The target is the small metal-binding protein from Nitrosomonadaceae.

Target sequence: MKKPFSCSFIAFAFLAGCSTMDYATDEHEDKALQELGLAVRNAENEDAGGVIAHTEKAKKHLIEENHEHPYTQPFISIYGQFPKAEHDMETFEEMDKAIGEAKKGNFTRAAEAARRASVHLKQKAWSK

Starting nanobody, numbered sequentially along the chain: EVQLVESGGGLVQAGGSLRLSCVASGIIPSISFMAWYRQPPGNERDWVATIFLDVAVYADSVKGRFTVSRDNAKNTLYLQMNSLEPEDTATYYCWDFDNKIWGQGTLVTVSS

All structures are computed, and every statement about binding is a prediction drawn from a modeled interface rather than a measurement.

The starting design is the first baseline. The first variant changes W to F at position 95 and F to W at position 97, both CDR3 residues that rest against target W126. The predicted effect on binding is strongly detrimental, and no reliable pose emerges. Exchanging the large and small rings may spoil the fit around W126, although either substitution could be responsible.

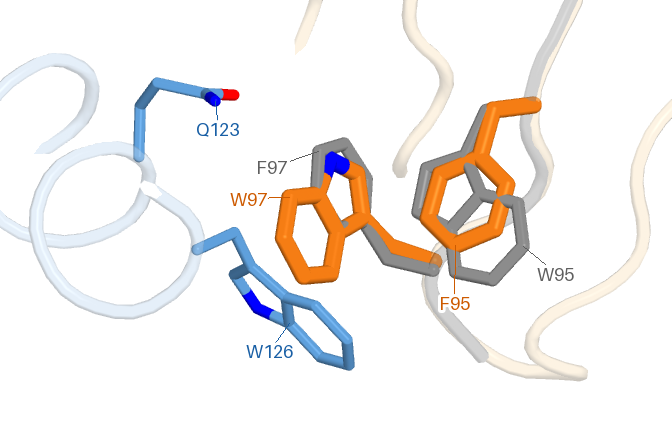
W to F at 95 and F to W at 97, overlaid on the baseline pose near target Q123 and W126, with old side chains gray, new ones orange and target residues blue. In every panel, a dashed line is a polar contact in that particular model; the text counts only contacts that most of the models share.

The next variant changes F to W at position 33, in CDR1, and F to Y at position 97. The original rings contact target K122 and W126, respectively. In the model, the pair renders the binder far less sticky toward the target, with no dependable placement. Both substitutions add bulk and a polar group, which these sites may not accommodate.

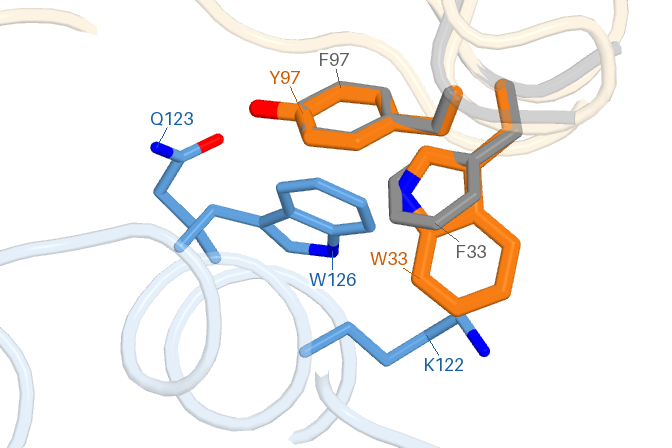
F to W at 33 and F to Y at 97, overlaid on the baseline pose near target K122, Q123 and W126.

F to A at position 52 is paired with K to T at position 100. Binder F52, in CDR2, lies against target V119 and K122, while binder K100, in CDR3, touches target W126 and sits near the like-charged K3. Modeling suggests that the binder loses much of its affinity, and its position becomes uncertain. Removing the ring over V119 plausibly costs more than any relief of charge repulsion returns.

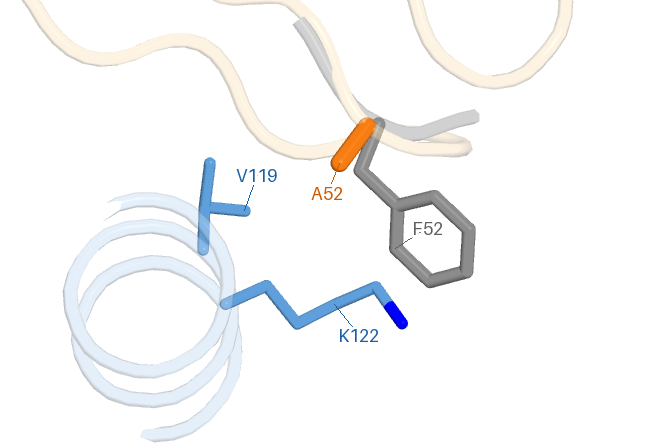
F to A at 52, overlaid on the baseline pose near target V119 and K122.

F to P at position 52 replaces the same ring on target V119 and K122, this time alone. Predicted binding strength is far lower than for the baseline, and the complex is poorly defined. Proline offers less packing surface and constrains the backbone, so both the contact and the shape of CDR2 may suffer.

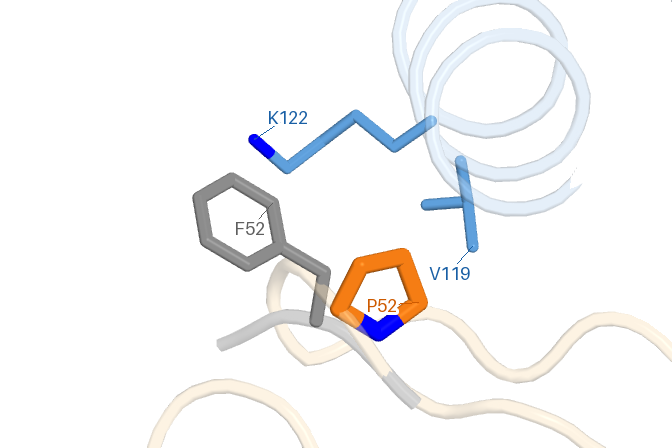
F to P at 52, overlaid on the baseline pose near target V119 and K122.

Another variant combines F to W at position 33, which contacts target K122, with K to M at position 100, beside target K3 and W126. The computation gives much weaker binding and no credible pose. Both unfavorable variants containing W33 are consistent with limited room at that site, but neither isolates the substitution.

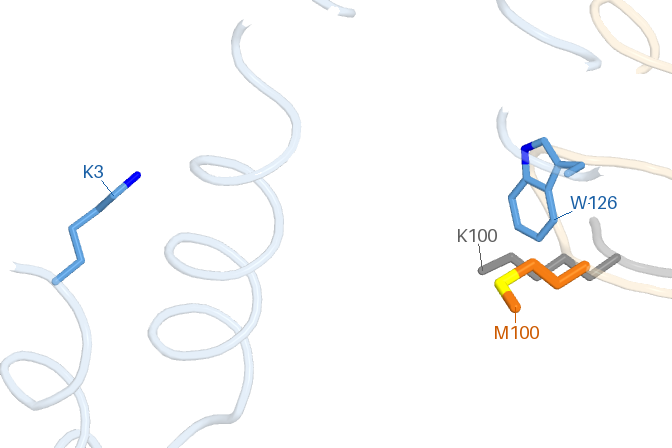
K to M at 100, with target K3 and W126.

V to D at position 55 alters a CDR2 residue nestled against target R115, R116 and V119. The substitution is expected to weaken the complex greatly, and the model cannot settle on a placement. Although the arginines offer opposite charge, valine probably serves as a nonpolar contact for their hydrocarbon stems and for V119, where a carboxylate would be costly to bury.

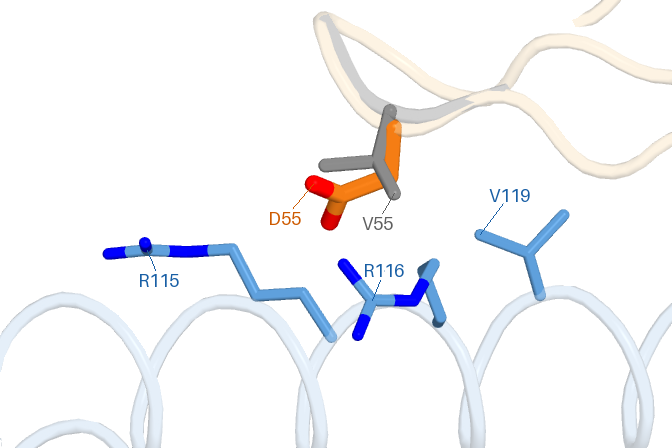
V to D at 55, overlaid on the baseline pose near target R115, R116 and V119.

F to Y at position 52 is combined with L to D at position 53. The phenylalanine covers target V119 and K122, whereas the leucine has no consistent contact. The predicted effect on binding is favorable, and this variant becomes the baseline. The pose shifts, placing Y52 against target S118 and V119, and D53 forms a salt bridge with target R115. Binder F33 gains target S118 and V119, and binder F97 gains K122. Binder V55 leaves V119, and binder D60 no longer sits near the like-charged target E90. Keeping a ring while adding a charge pair is a plausible explanation, though the credit cannot be divided.

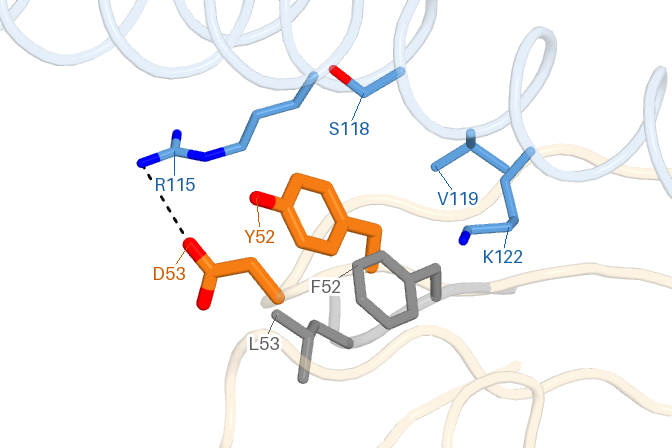
F to Y at 52 and L to D at 53, with target R115, S118, V119 and K122.

Y to I at position 52 replaces the ring now lying on target S118 and V119. The substitution is predicted to make the binder far less sticky, leaving no trustworthy pose. Isoleucine is nonpolar but branched and shorter, which suggests that the site favors the reach and flat face of an aromatic ring.

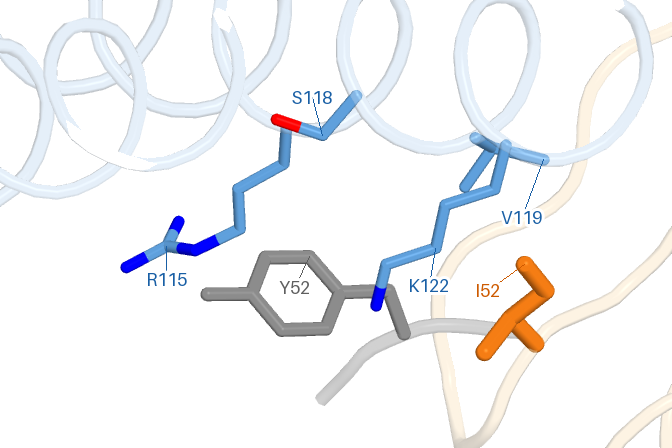
Y to I at 52, with target R115, S118, V119 and K122.

The following variant changes F to Y at position 33 and D to L at position 53. Binder F33 contacts target S118, V119 and K122, and D53 pairs with target R115. Modeling indicates a large loss of affinity, with the binder's placement unresolved. Leucine cannot form the salt bridge, and the added hydroxyl at 33 may fit poorly in a packed site, so either could account for the loss.

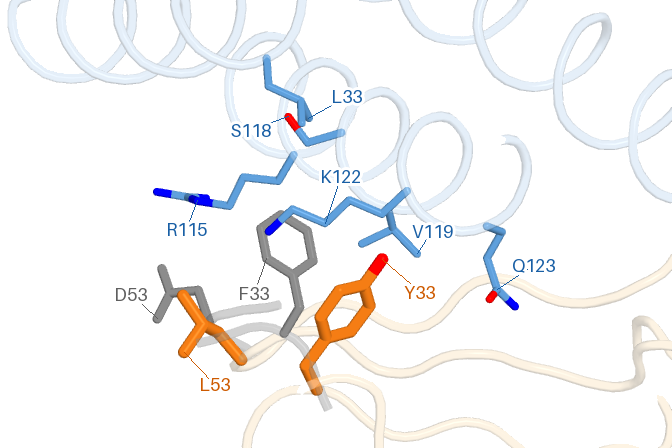
F to Y at 33 and D to L at 53, with target L33, R115, S118, V119, K122 and Q123.

D to Y at position 53 accompanies V to I at position 55. The aspartate pairs with target R115, and the valine rests on R115 and R116. Computed binding strength falls far below that of the baseline, and no stable arrangement is found. This second removal of D53 supports a role for its charge, although extra bulk at both positions may also crowd the arginines.

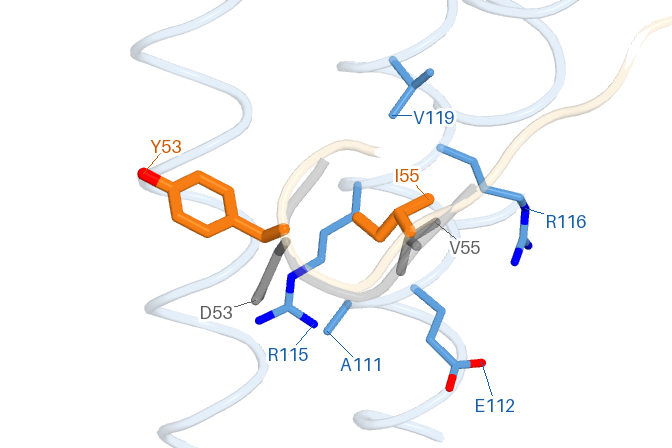
D to Y at 53 and V to I at 55, overlaid on the baseline pose near target E112, R115, R116 and V119.

F to G at position 97 removes the side chain that touches target K122 and W126. Computed binding is essentially unaltered, and the baseline is kept. Glycine makes no lasting contact, but the pose shifts. Binder F33 moves from target S118 and V119 to W126, binder Y52 reaches K122, and binder T50 packs against Q123, while binder W47 loses a hydrogen bond to Q123. The other rings appear to compensate for the missing one.

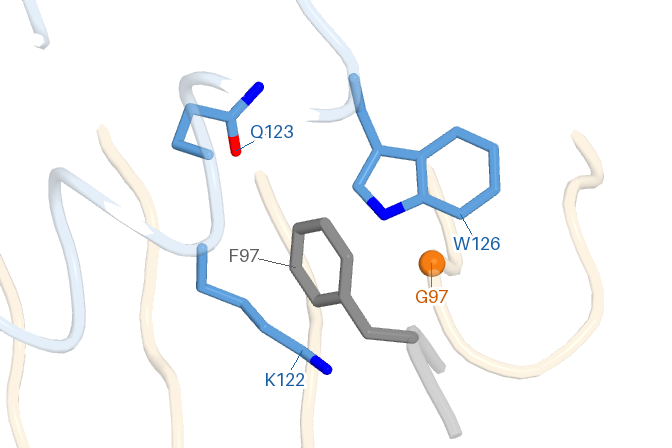
F to G at 97, with target K122, Q123 and W126.

M to L at position 34 changes a CDR1 residue with no regular target contact. The substitution is expected to strengthen the complex and is carried into the baseline. Leucine also stays clear of the target, while binder T50 gains packing against target Q123 and binder W47 loses its hydrogen bond there. These contacts do not explain the gain. Position 34 usually faces the nanobody core, so it may act by supporting the neighboring F33.

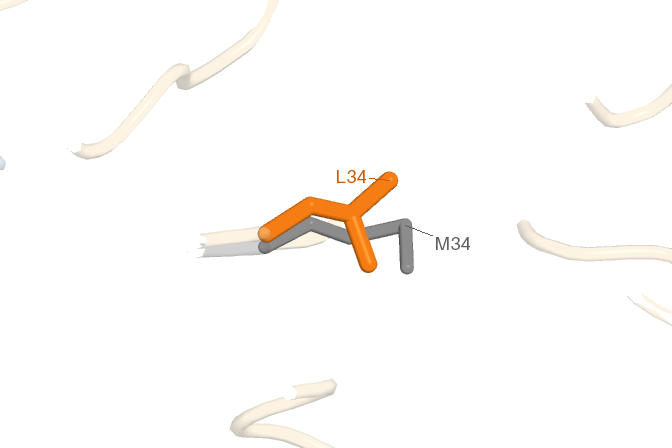
M to L at 34, with no target residue close enough to be drawn.

F to L at position 97 replaces the ring against target K122 and W126 with an aliphatic group. The predicted effect on binding is neutral, and phenylalanine is retained. Leucine keeps these contacts and adds target Q123, and binder K100 comes against W126. As with glycine, the result suggests that aromatic character is dispensable here.

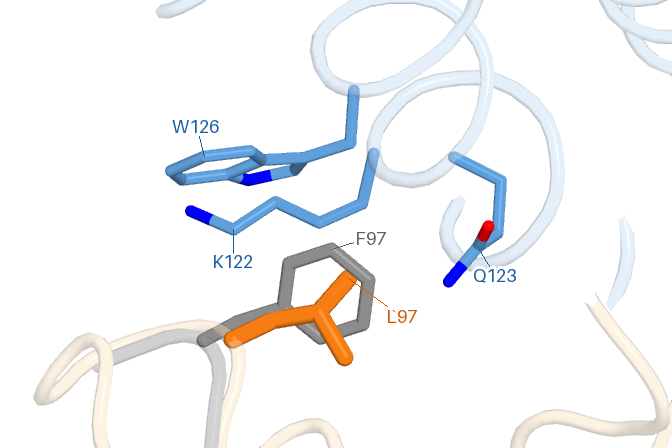
F to L at 97, with target K122, Q123 and W126.

D to S at position 54 is paired with V to L at position 55. In the baseline, binder D54 forms a salt bridge with target R115, and V55 contacts R115 and R116. In the model, the pair leaves the binder less sticky toward the target. Serine has no persistent contact, while leucine keeps the arginines and extends to target E112. The lost charge pair or a poorer fit of the longer side chain could be responsible.

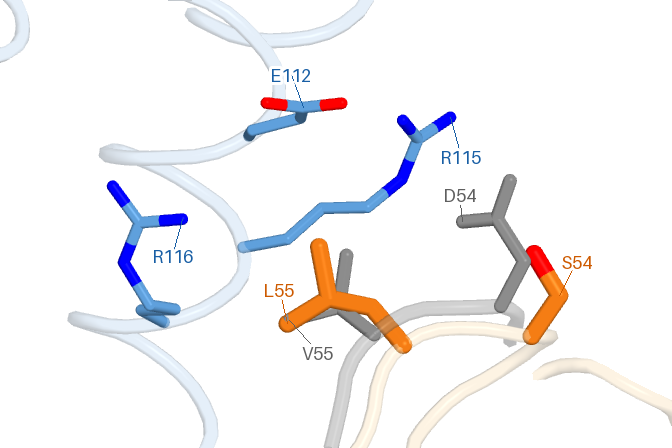
D to S at 54 and V to L at 55, with target E112, R115 and R116.

Y to D at position 52 replaces a ring that, in this baseline, spans target R115, S118 and V119. Modeling suggests that the binder loses affinity. Aspartate still touches V119 and forms a salt bridge with target K122, but the pose shifts. Binder F33 trades target S118 and V119 for Q123 and W126, binder T50 leaves V119, and binder W47 gains H120. The new charge pair apparently does not repay the reduced packing around V119.

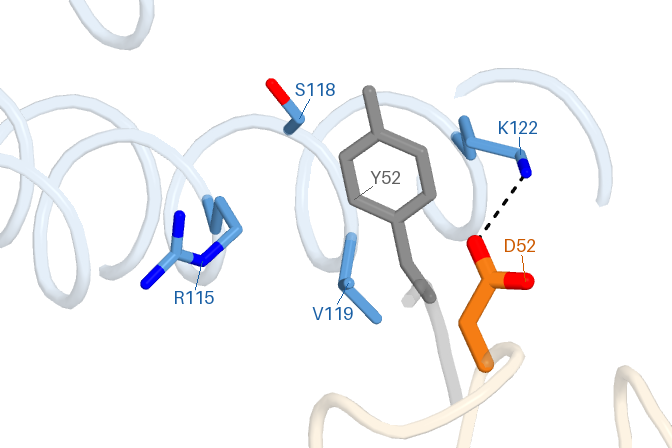
Y to D at 52, with target R115, S118, V119 and K122.

V to A at position 57 is combined with F to Y at position 97. Binder V57, in CDR2, sits against target R116, V119 and H120, and F97 against K122 and W126. Predicted binding strength is far lower than for the baseline, with no reliable pose. Alanine probably leaves a gap beside V119, but tyrosine at 97 also appeared in an earlier unfavorable pair and may contribute.

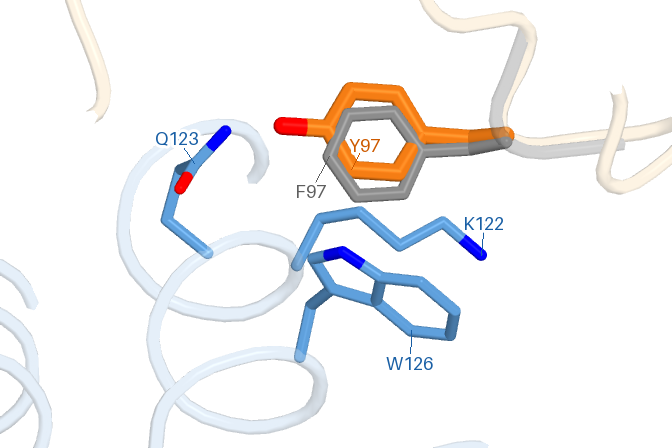
F to Y at 97, overlaid on the baseline pose near target K122, Q123 and W126.

A further variant changes D to G at position 54 and K to E at position 100. The aspartate pairs with target R115, while the lysine has no steady contact in this baseline. The computation gives tighter binding, and both substitutions are carried forward. Glycine makes no sustained contact, glutamate only grazes target W126, and binder T50 loses its packing against Q123, so direct contacts do not explain the gain. Glycine may ease the CDR2 turn, and glutamate may suit the lysines near the target's N terminus. The salt bridge from position 54 is evidently not required in this combination.

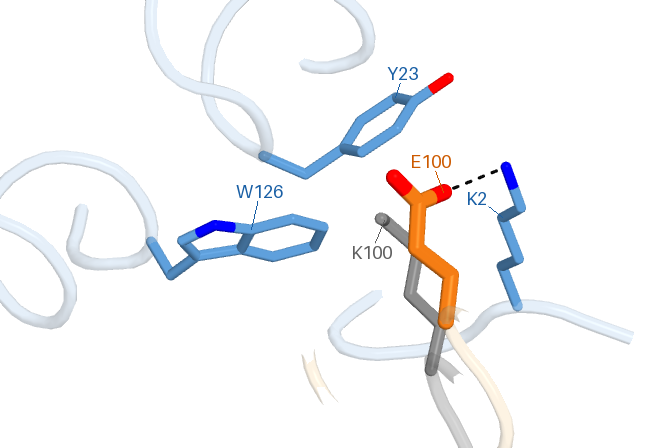
K to E at 100, with target K2, Y23 and W126.

F to W at position 97 enlarges the ring on target K122 and W126, with no accompanying substitution. It is expected to weaken the complex greatly, and the baseline stands. Tryptophan keeps these contacts and adds target Q123, but the pose shifts. Since glycine and leucine were tolerated, the likely problem is excess bulk displacing the binder.

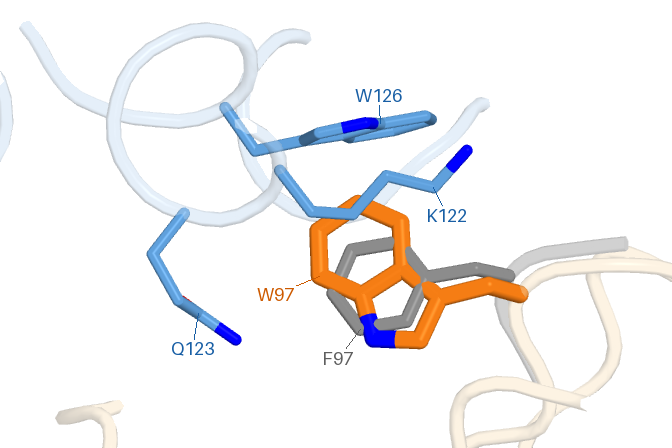
F to W at 97, with target K122, Q123 and W126.

The best design is predicted to bind far better than the start and has a confidently modeled interface. It carries M to L at position 34, F to Y at 52, L to D at 53, D to G at 54 and K to E at 100.

Final sequence: EVQLVESGGGLVQAGGSLRLSCVASGIIPSISFLAWYRQPPGNERDWVATIYDGVAVYADSVKGRFTVSRDNAKNTLYLQMNSLEPEDTATYYCWDFDNEIWGQGTLVTVSS

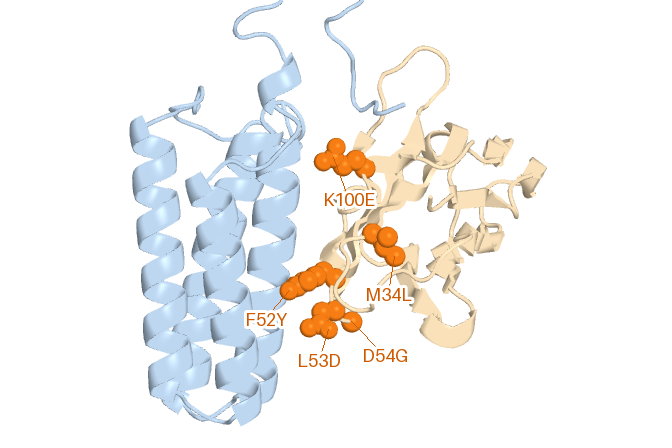
The final complex, with the target pale blue, the binder pale orange and the side chains that differ from the start as orange spheres.

The predictions favor a binder that covers the target helix from R115 to W126. Around target V119, they favor an aromatic ring at binder position 52, with F33 and V57 alongside, although the latter two were changed only in pairs. Target R115 and R116 suit a compact nonpolar residue at 55, while an aspartate at 53 engages R115 through a salt bridge and a backbone hydrogen bond. Binder W95 and F97 meet target W126, with position 97 tolerating smaller side chains. Leucine at 34 and the pairing of G54 with E100 are favored despite little direct contact.

Several binder residues that were never varied complete the modeled interface. Y37 and T50 hydrogen bond to target Q123, W47 lies against target H87 and Q123, E44 pairs with target K128, and W102 touches target P4. The predictions argue against losing the ring at 52, placing aspartate at 55 or enlarging 97 to tryptophan. Less directly, they also disfavor larger rings at 33, tyrosine at 97 and removal of the charge at 53.